The target is a putative 4-hydroxy-4-methyl-2-oxoglutarate aldolase from Chloroflexota: MREYPEWLSATLASDASEGKGVLPNYILPLLPGSRVVGPAYVALMSQDDNLAIRKVLEAPPEPGTVLVVAGGHASRTATVGDLLALEMQNAGLAGLITDGLVRDSREIRALEVFRVWCRGVTPTASRKDGPAVVGGRITFEETVVRDGDLVIADDDGVVIWPQEQIEILLTRAEARLQQDNERLARLRAQQR

The starting design is a 64-residue minibinder with two helices: METEKERETRRFAESFNKMFAGYLRDIIRTAPKSGDLERDMQDLKEDLGREAKSVRDHIEKQRQ

The two are predicted to dock like this:
Amino acid sequence: MREYPEWLSATLASDASEGKGVLPNYILPLLPGSRVVGPAYVALMSQDDNLAIRKVLEAPPEPGTVLVVAGGHASRTATVGDLLALEMQNAGLAGLITDGLVRDSREIRALEVFRVWCRGVTPTASRKDGPAVVGGRITFEETVVRDGDLVIADDDGVVIWPQEQIEILLTRAEARLQQDNERLARLRAQQR
Amino acid sequence: METEKERETRRFAESFNKMFAGYLRDIIRTAPKSGDLERDMQDLKEDLGREAKSVRDHIEKQRQ
Repeated sequence: MREYPEWLSATLASDASEGKGVLPNYILPLLPGSRVVGPAYVALMSQDDNLAIRKVLEAPPEPGTVLVVAGGHASRTATVGDLLALEMQNAGLAGLITDGLVRDSREIRALEVFRVWCRGVTPTASRKDGPAVVGGRITFEETVVRDGDLVIADDDGVVIWPQEQIEILLTRAEARLQQDNERLARLRAQQR
Repeated sequence: METEKERETRRFAESFNKMFAGYLRDIIRTAPKSGDLERDMQDLKEDLGREAKSVRDHIEKQRQ
């Protein structure tokens, strides 16, 4: 699996990038307490259509990859249900990040590995007609996500680091963590 | 009267136009100013290839 440190949070990732790469704040974990850190593989779906996810599964990326899917901001139907989520887990995907909706949330939360960030839930299934684009790059408002970019996702949201900047941003995040830990120690030593 | 296949193609074309227009708007808004032009043009070529593949897939589905 990938070797990212357990201390790396979306908050530290955002601090390191000075707020760049933060996905829209309505993209939240379906299961509170979820965390994923891994390389992105991207797809673009049509409104109310999930063909893109089927196309990904026909030739899945390496295990541990996080699928990042745009195009669902205005969708009113679910792009993922429990069966498709299980297929994604069986393909080795670590998680799904999407601006779309999901269904079967109880069953998806019960999966042991695969975690979902989404805009919300709805019971109605999407079409599977396309068009669908897999790979390359996608956009969430101001943030571009490319294949191989680093996804850092937890309860506070999703941060994307450009692949070419991972090492420098990791160094910055570690330095910030050290500063935060020193300040926290001083604050805890003060009786409140 | 529109057949089912004609209706499917019309819906696909409408969705494609919306997806493509959004894609172009996003590229224009987010394109790097200092950009490496060769990289930017290669990315665009690959993106257009991926868009064209979705059309090819639809045509093949319609022929089945």

The site on the target includes a largely nonpolar stretch from Gly130 to Gly136, along with Leu44, Met45 and Ser46. It also offers charged side chains, among them Lys55, Asp129, Arg137, Glu142 and Arg146.

All structures and outcomes here are computed, so experiments might show something different. Each variant makes one replacement in the best design so far and is compared with it, and only improvements are carried forward.

## Variant 1: position 50

Is predicted binding better with asparagine in place of Arg50? No, it is worse. Arginine lies along target Val133, Gly135 and Gly136 and hydrogen-bonds to the Gly135 backbone. Asparagine may be too short to do the same, though its placement is too uncertain to tell.

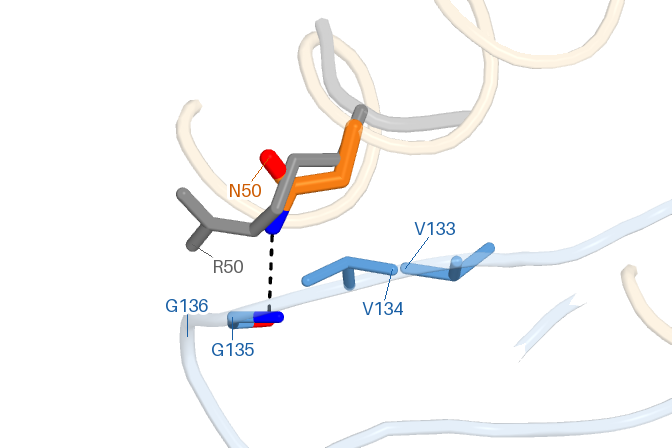
Asparagine (orange) in place of binder Arg50 (gray), with target Val133 to Gly136 (blue). Only one of the repeated predictions is pictured each time, with dashes for its possible hydrogen bonds; the description keeps to bonds found in a majority of the models.

## Variant 2: position 16

How would you characterise the outcome of leucine in place of Phe16? Predicted binding is impaired. Phenylalanine rests against target Pro131, and aromatic faces generally pair well with proline rings. Losing that pairing is a plausible cause, but the leucine cannot be placed reliably.

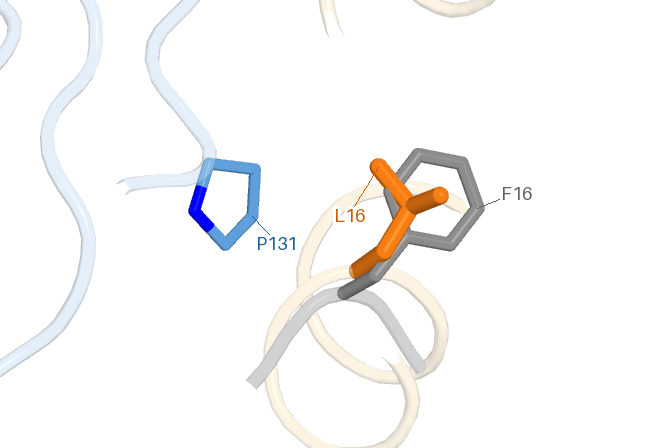
Leucine in place of binder Phe16, with target Pro131.

## Variant 3: position 51

Is there any benefit from phenylalanine in place of Glu51? Yes, a large predicted benefit. Glutamate only grazes target Val133, whereas phenylalanine packs against it. A nonpolar ring probably suits the valine much better than a carboxylate, which prefers water. Binder Asp57 also gains packing against target Lys55. Phe51 is carried forward.

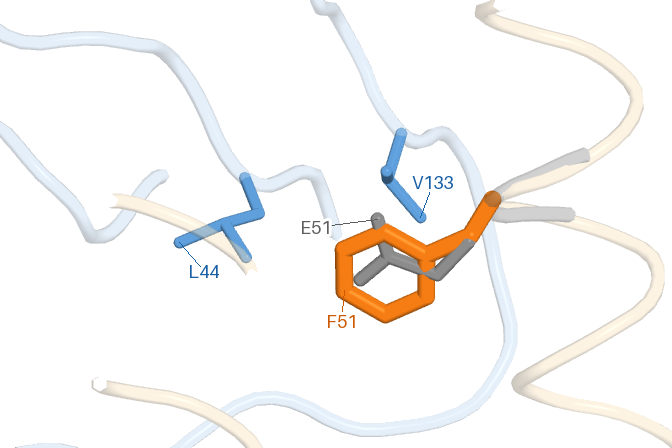
Phenylalanine in place of binder Glu51, with target Leu44 and Val133.

## Variant 4: position 54

Is binding expected to be better with asparagine in place of Ser54? No, it is about the same. Serine brushes target Pro131 and Ala132, while asparagine presses on the proline and hydrogen-bonds to the Ala132 backbone. Elsewhere, target Arg137 changes partners and binder Phe12 leaves target Gly130, so gains and losses may cancel.

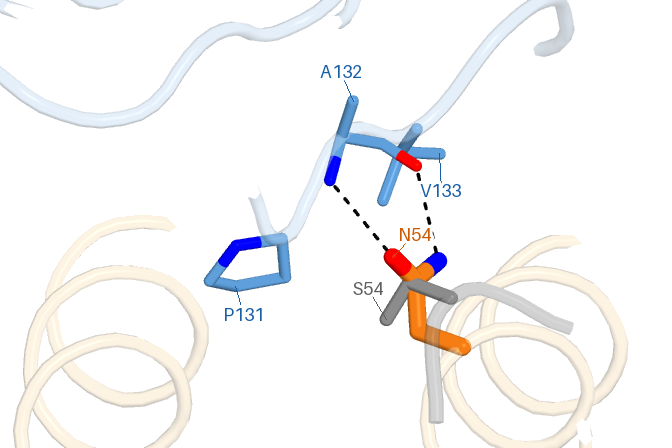
Asparagine in place of binder Ser54, with target Pro131, Ala132 and Val133.

## Variant 5: position 12

What is the outcome of leucine in place of Phe12? Modelled binding is impaired. The ring covers target Gly130 and Pro131, but leucine finds no lasting contact, perhaps because it lacks the reach and flat face to lie on this loop.

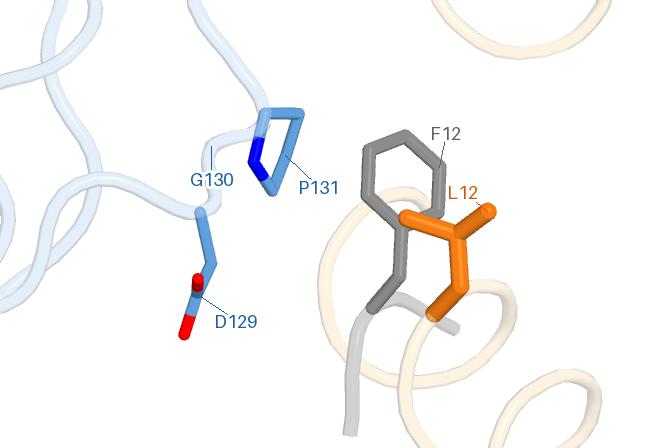
Leucine in place of binder Phe12, with target Asp129, Gly130 and Pro131.

## Variant 6: position 12

Does asparagine in place of Phe12 bring any benefit? None; it is a predicted liability. Asparagine also loses hold of target Gly130 and Pro131. Binder Ser15 and Phe16 leave the proline too, although Phe20 moves onto it. Since polar and nonpolar replacements both fall short, the ring itself seems to matter.

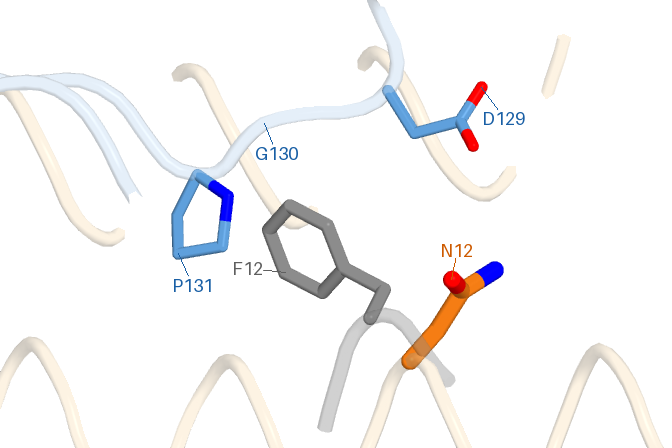
Asparagine in place of binder Phe12, with target Asp129, Gly130 and Pro131.

## Variant 7: position 19

Is predicted binding better with aspartate in place of Met19? No, it is worse. Methionine nestles among target Leu44, Met45, Ser46 and Pro131. Aspartate keeps only Ser46, and a new hydrogen bond to it apparently cannot repay the lost nonpolar packing.

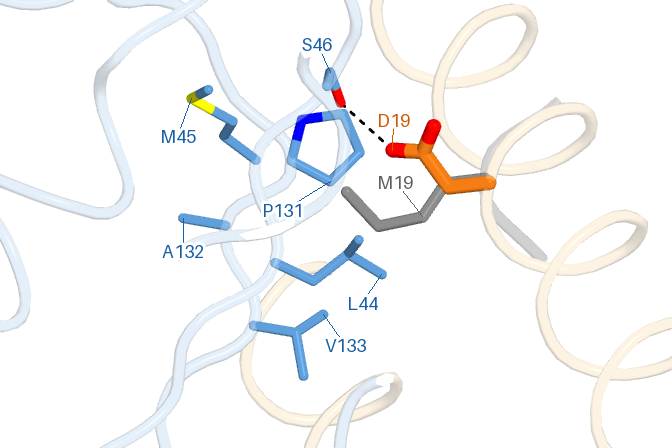
Aspartate in place of binder Met19, with target Leu44 to Ser46 and Pro131 to Val133.

## Variant 8: position 57

How would you describe the effect of proline in place of Asp57? Predicted binding is essentially unchanged. Aspartate forms a salt bridge with target Lys55, which proline scarcely reaches, and the bridge from binder Lys61 to target Asp129 also goes. These pairs may contribute little, or new packing elsewhere may compensate.

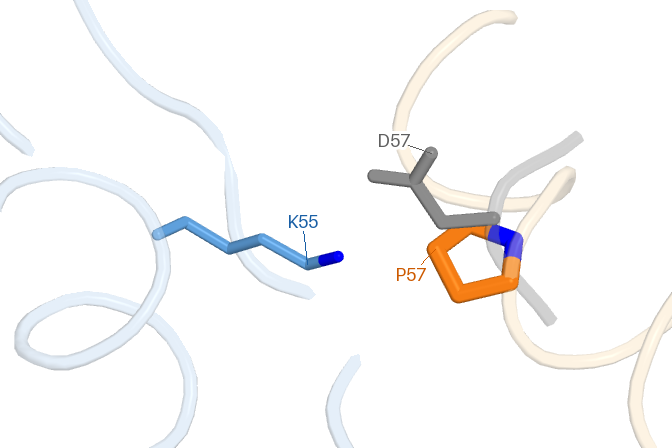
Proline in place of binder Asp57, with target Lys55.

## Variant 9: position 50

Is anything gained from phenylalanine in place of Arg50? No, it is a large predicted liability. The ring stays against target Gly135 and Gly136 but loses Val133 and cannot donate the hydrogen bond to Gly135. Binder Phe12 also slips off target Gly130. Covering the glycines alone appears insufficient.

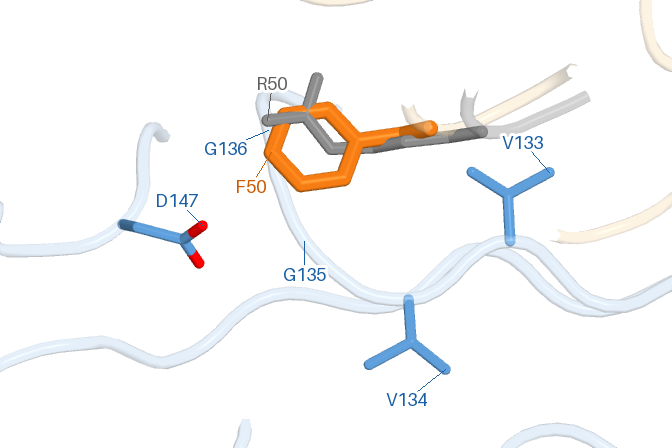
Phenylalanine in place of binder Arg50, with target Val133 to Gly136 and Asp147.

## Variant 10: position 44

Is modelled binding better with tyrosine in place of the binder's Leu44? No, it is about the same. Both side chains only skim target Arg137, so the added ring and hydroxyl seem to find nothing useful to do.

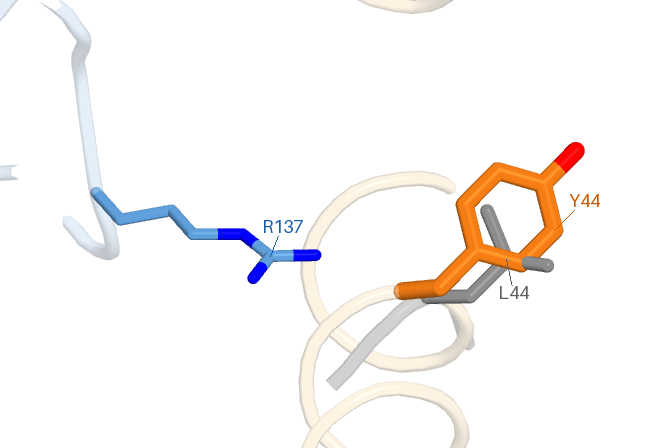
Tyrosine in place of binder Leu44, with target Arg137.

## Variant 11: position 19

How would you characterise the outcome of tryptophan in place of Met19? Predicted binding is severely impaired. Tryptophan keeps target Leu44, Ser46 and Pro131, loses Met45 and adds Ala132 and Val133. Meanwhile binder Arg29 loses its hydrogen bond to the target's Glu141 backbone, and binder Lys61 its bridge to target Asp129. The rigid, bulky ring may shift the binder where flexible methionine fits.

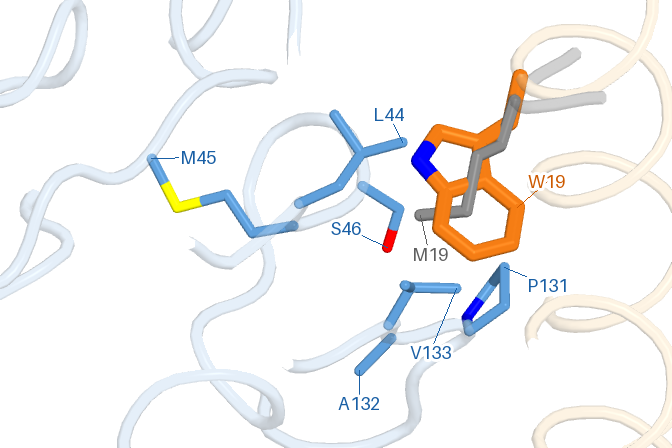
Tryptophan in place of binder Met19, with target Leu44 to Ser46 and Pro131 to Val133.

## Variant 12: position 27

Is there any benefit from phenylalanine in place of Ile27? Yes, a predicted benefit. Both residues lie against target Arg137, but an aromatic face can attract its flat, positive guanidinium group. Arg137 also gains a hydrogen bond with binder Thr30 and trades a salt bridge with binder Asp47 for one with Asp40. Either the ring or this rearrangement could explain the gain. Phe27 joins Phe51 in the best design so far.

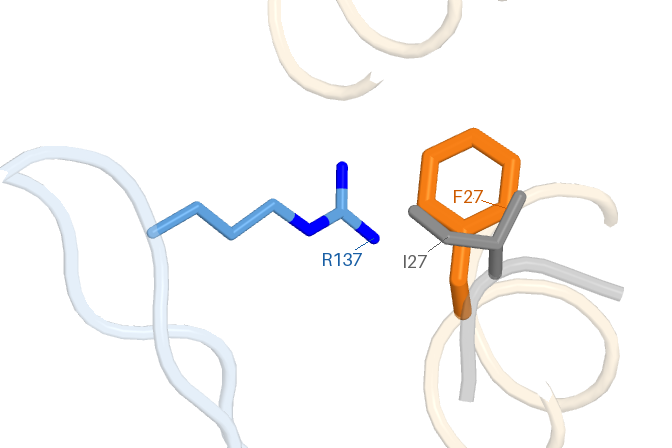
Phenylalanine in place of binder Ile27, with target Arg137.

## Variant 13: position 31

Is predicted binding better with serine in place of Ala31? No, it hardly changes. Each small side chain sits at the fringe of target Arg137, probably too far out for a hydroxyl to matter.

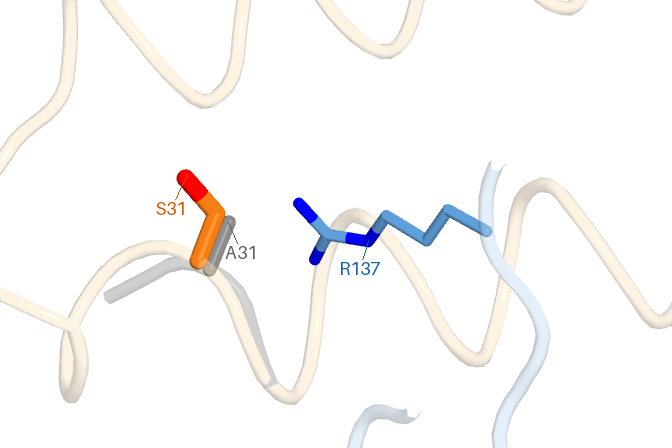
Serine in place of binder Ala31, with target Arg137.

## Variant 14: position 50

With binder Phe27 present, what is the outcome of phenylalanine in place of Arg50? Modelled binding is impaired. The ring again keeps target Gly135 and Gly136 and gives up Val133. In this design arginine already lacks its hydrogen bond to Gly135, which suggests that its advantage goes beyond that bond.

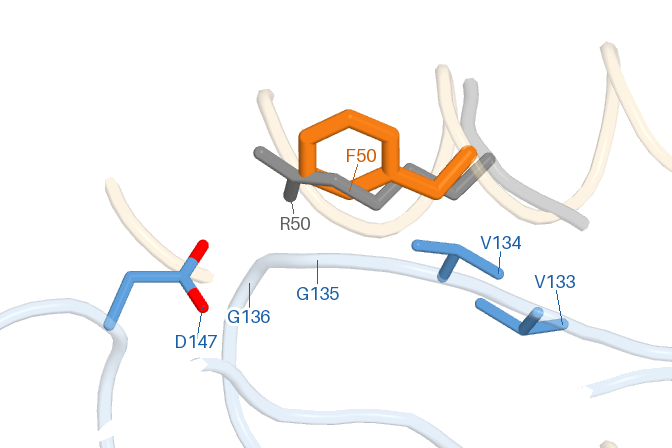
Phenylalanine in place of binder Arg50, with target Val133 to Gly136 and Asp147.

## Variant 15: position 51

Does glutamine in place of Phe51 bring any benefit? None; it is a predicted liability. Both pack against target Val133, so the contacts alone do not explain the result. Glutamate also does worse than phenylalanine here, pointing to a preference for a nonpolar surface.

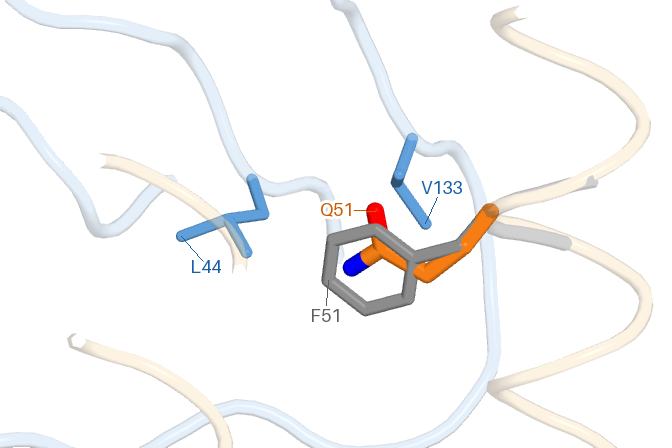
Glutamine in place of binder Phe51, with target Leu44 and Val133.

## Variant 16: position 50

Is binding expected to be better with methionine in place of Arg50? No, it is worse. Methionine holds target Val133 but loses Gly135 and Gly136, the reverse of phenylalanine. Arginine's long stem and flat tip probably let it span the whole stretch.

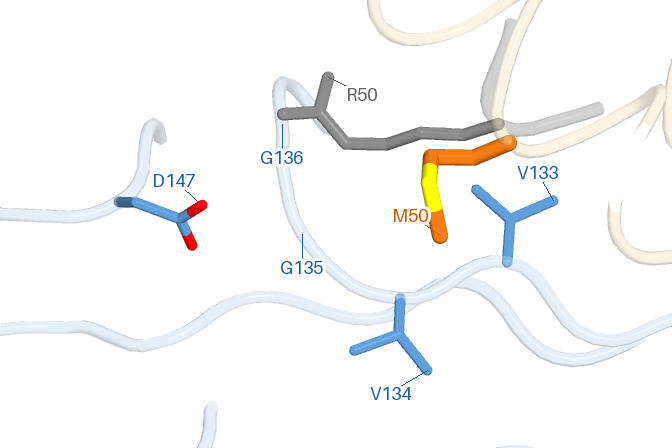
Methionine in place of binder Arg50, with target Val133 to Gly136 and Asp147.

## Variant 17: position 18

How would you describe the effect of threonine in place of Lys18? Predicted binding is about the same. Lysine hydrogen-bonds to target Gln47, while threonine has no consistent partner on the target. The bond may be worth little because water can satisfy both groups.

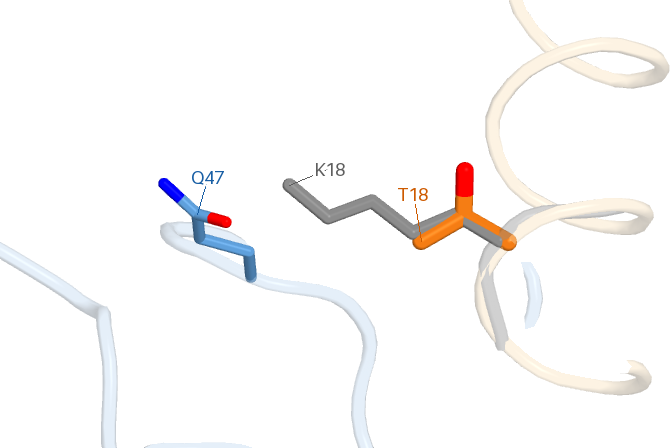
Threonine in place of binder Lys18, with target Gln47.

## Variant 18: position 11

Is anything gained from glutamate in place of Arg11? Neither benefit nor harm is predicted. Arginine sits near the like charge of target Arg127. Glutamate removes that pairing but forms no stable contact, and the original repulsion may be weak.

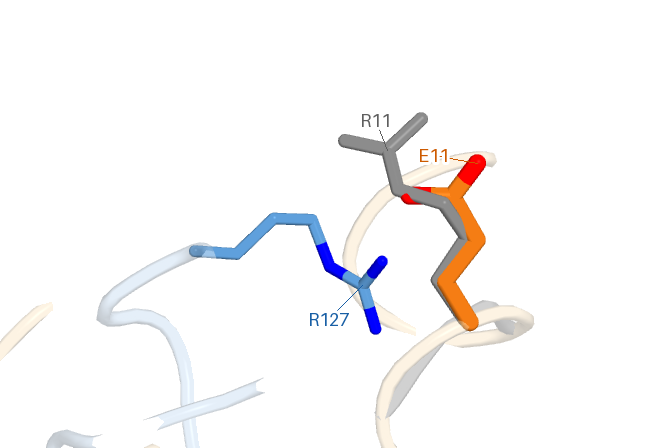
Glutamate in place of binder Arg11, with target Arg127.

## The resulting design

The best design overall is variant 12, with phenylalanine in place of both Ile27 and Glu51. It is predicted to bind far better than the start, and its interface is modelled with confidence.

Its sequence is: METEKERETRRFAESFNKMFAGYLRDFIRTAPKSGDLERDMQDLKEDLGRFAKSVRDHIEKQRQ

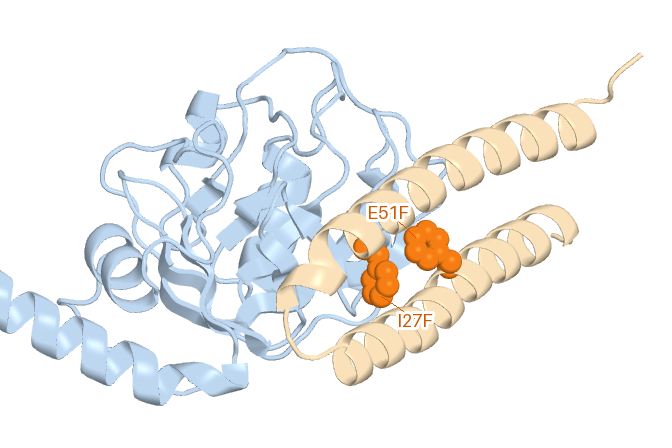
The final complex, with the target pale blue, the binder pale orange, and binder Phe27 and Phe51 as orange spheres.

## What this target wants

The predictions favor aromatic rings at binder positions 12 and 16 against the target's Pro131 loop, at 51 against target Val133, and at 27 against target Arg137. They favor flexible, nonpolar methionine at 19, among target Leu44, Met45, Ser46 and Pro131, and arginine at 50, spanning target Val133, Gly135 and Gly136.

In the final model, binder Asp40 and Asp43 also pair with target Arg137 and Arg146, and binder Arg29 and Lys33 with target Glu142, though no variant tests these directly. Binder positions 11, 18, 31, 44, 54 and 57 each tolerate the replacement tried, so adding a hydrogen bond or removing a repulsion need not help.

The predictions argue against smaller, nonaromatic residues at 12 and 16, polar ones at 51, negative charge or great bulk at 19, and residues at 50 that cover only part of arginine's reach.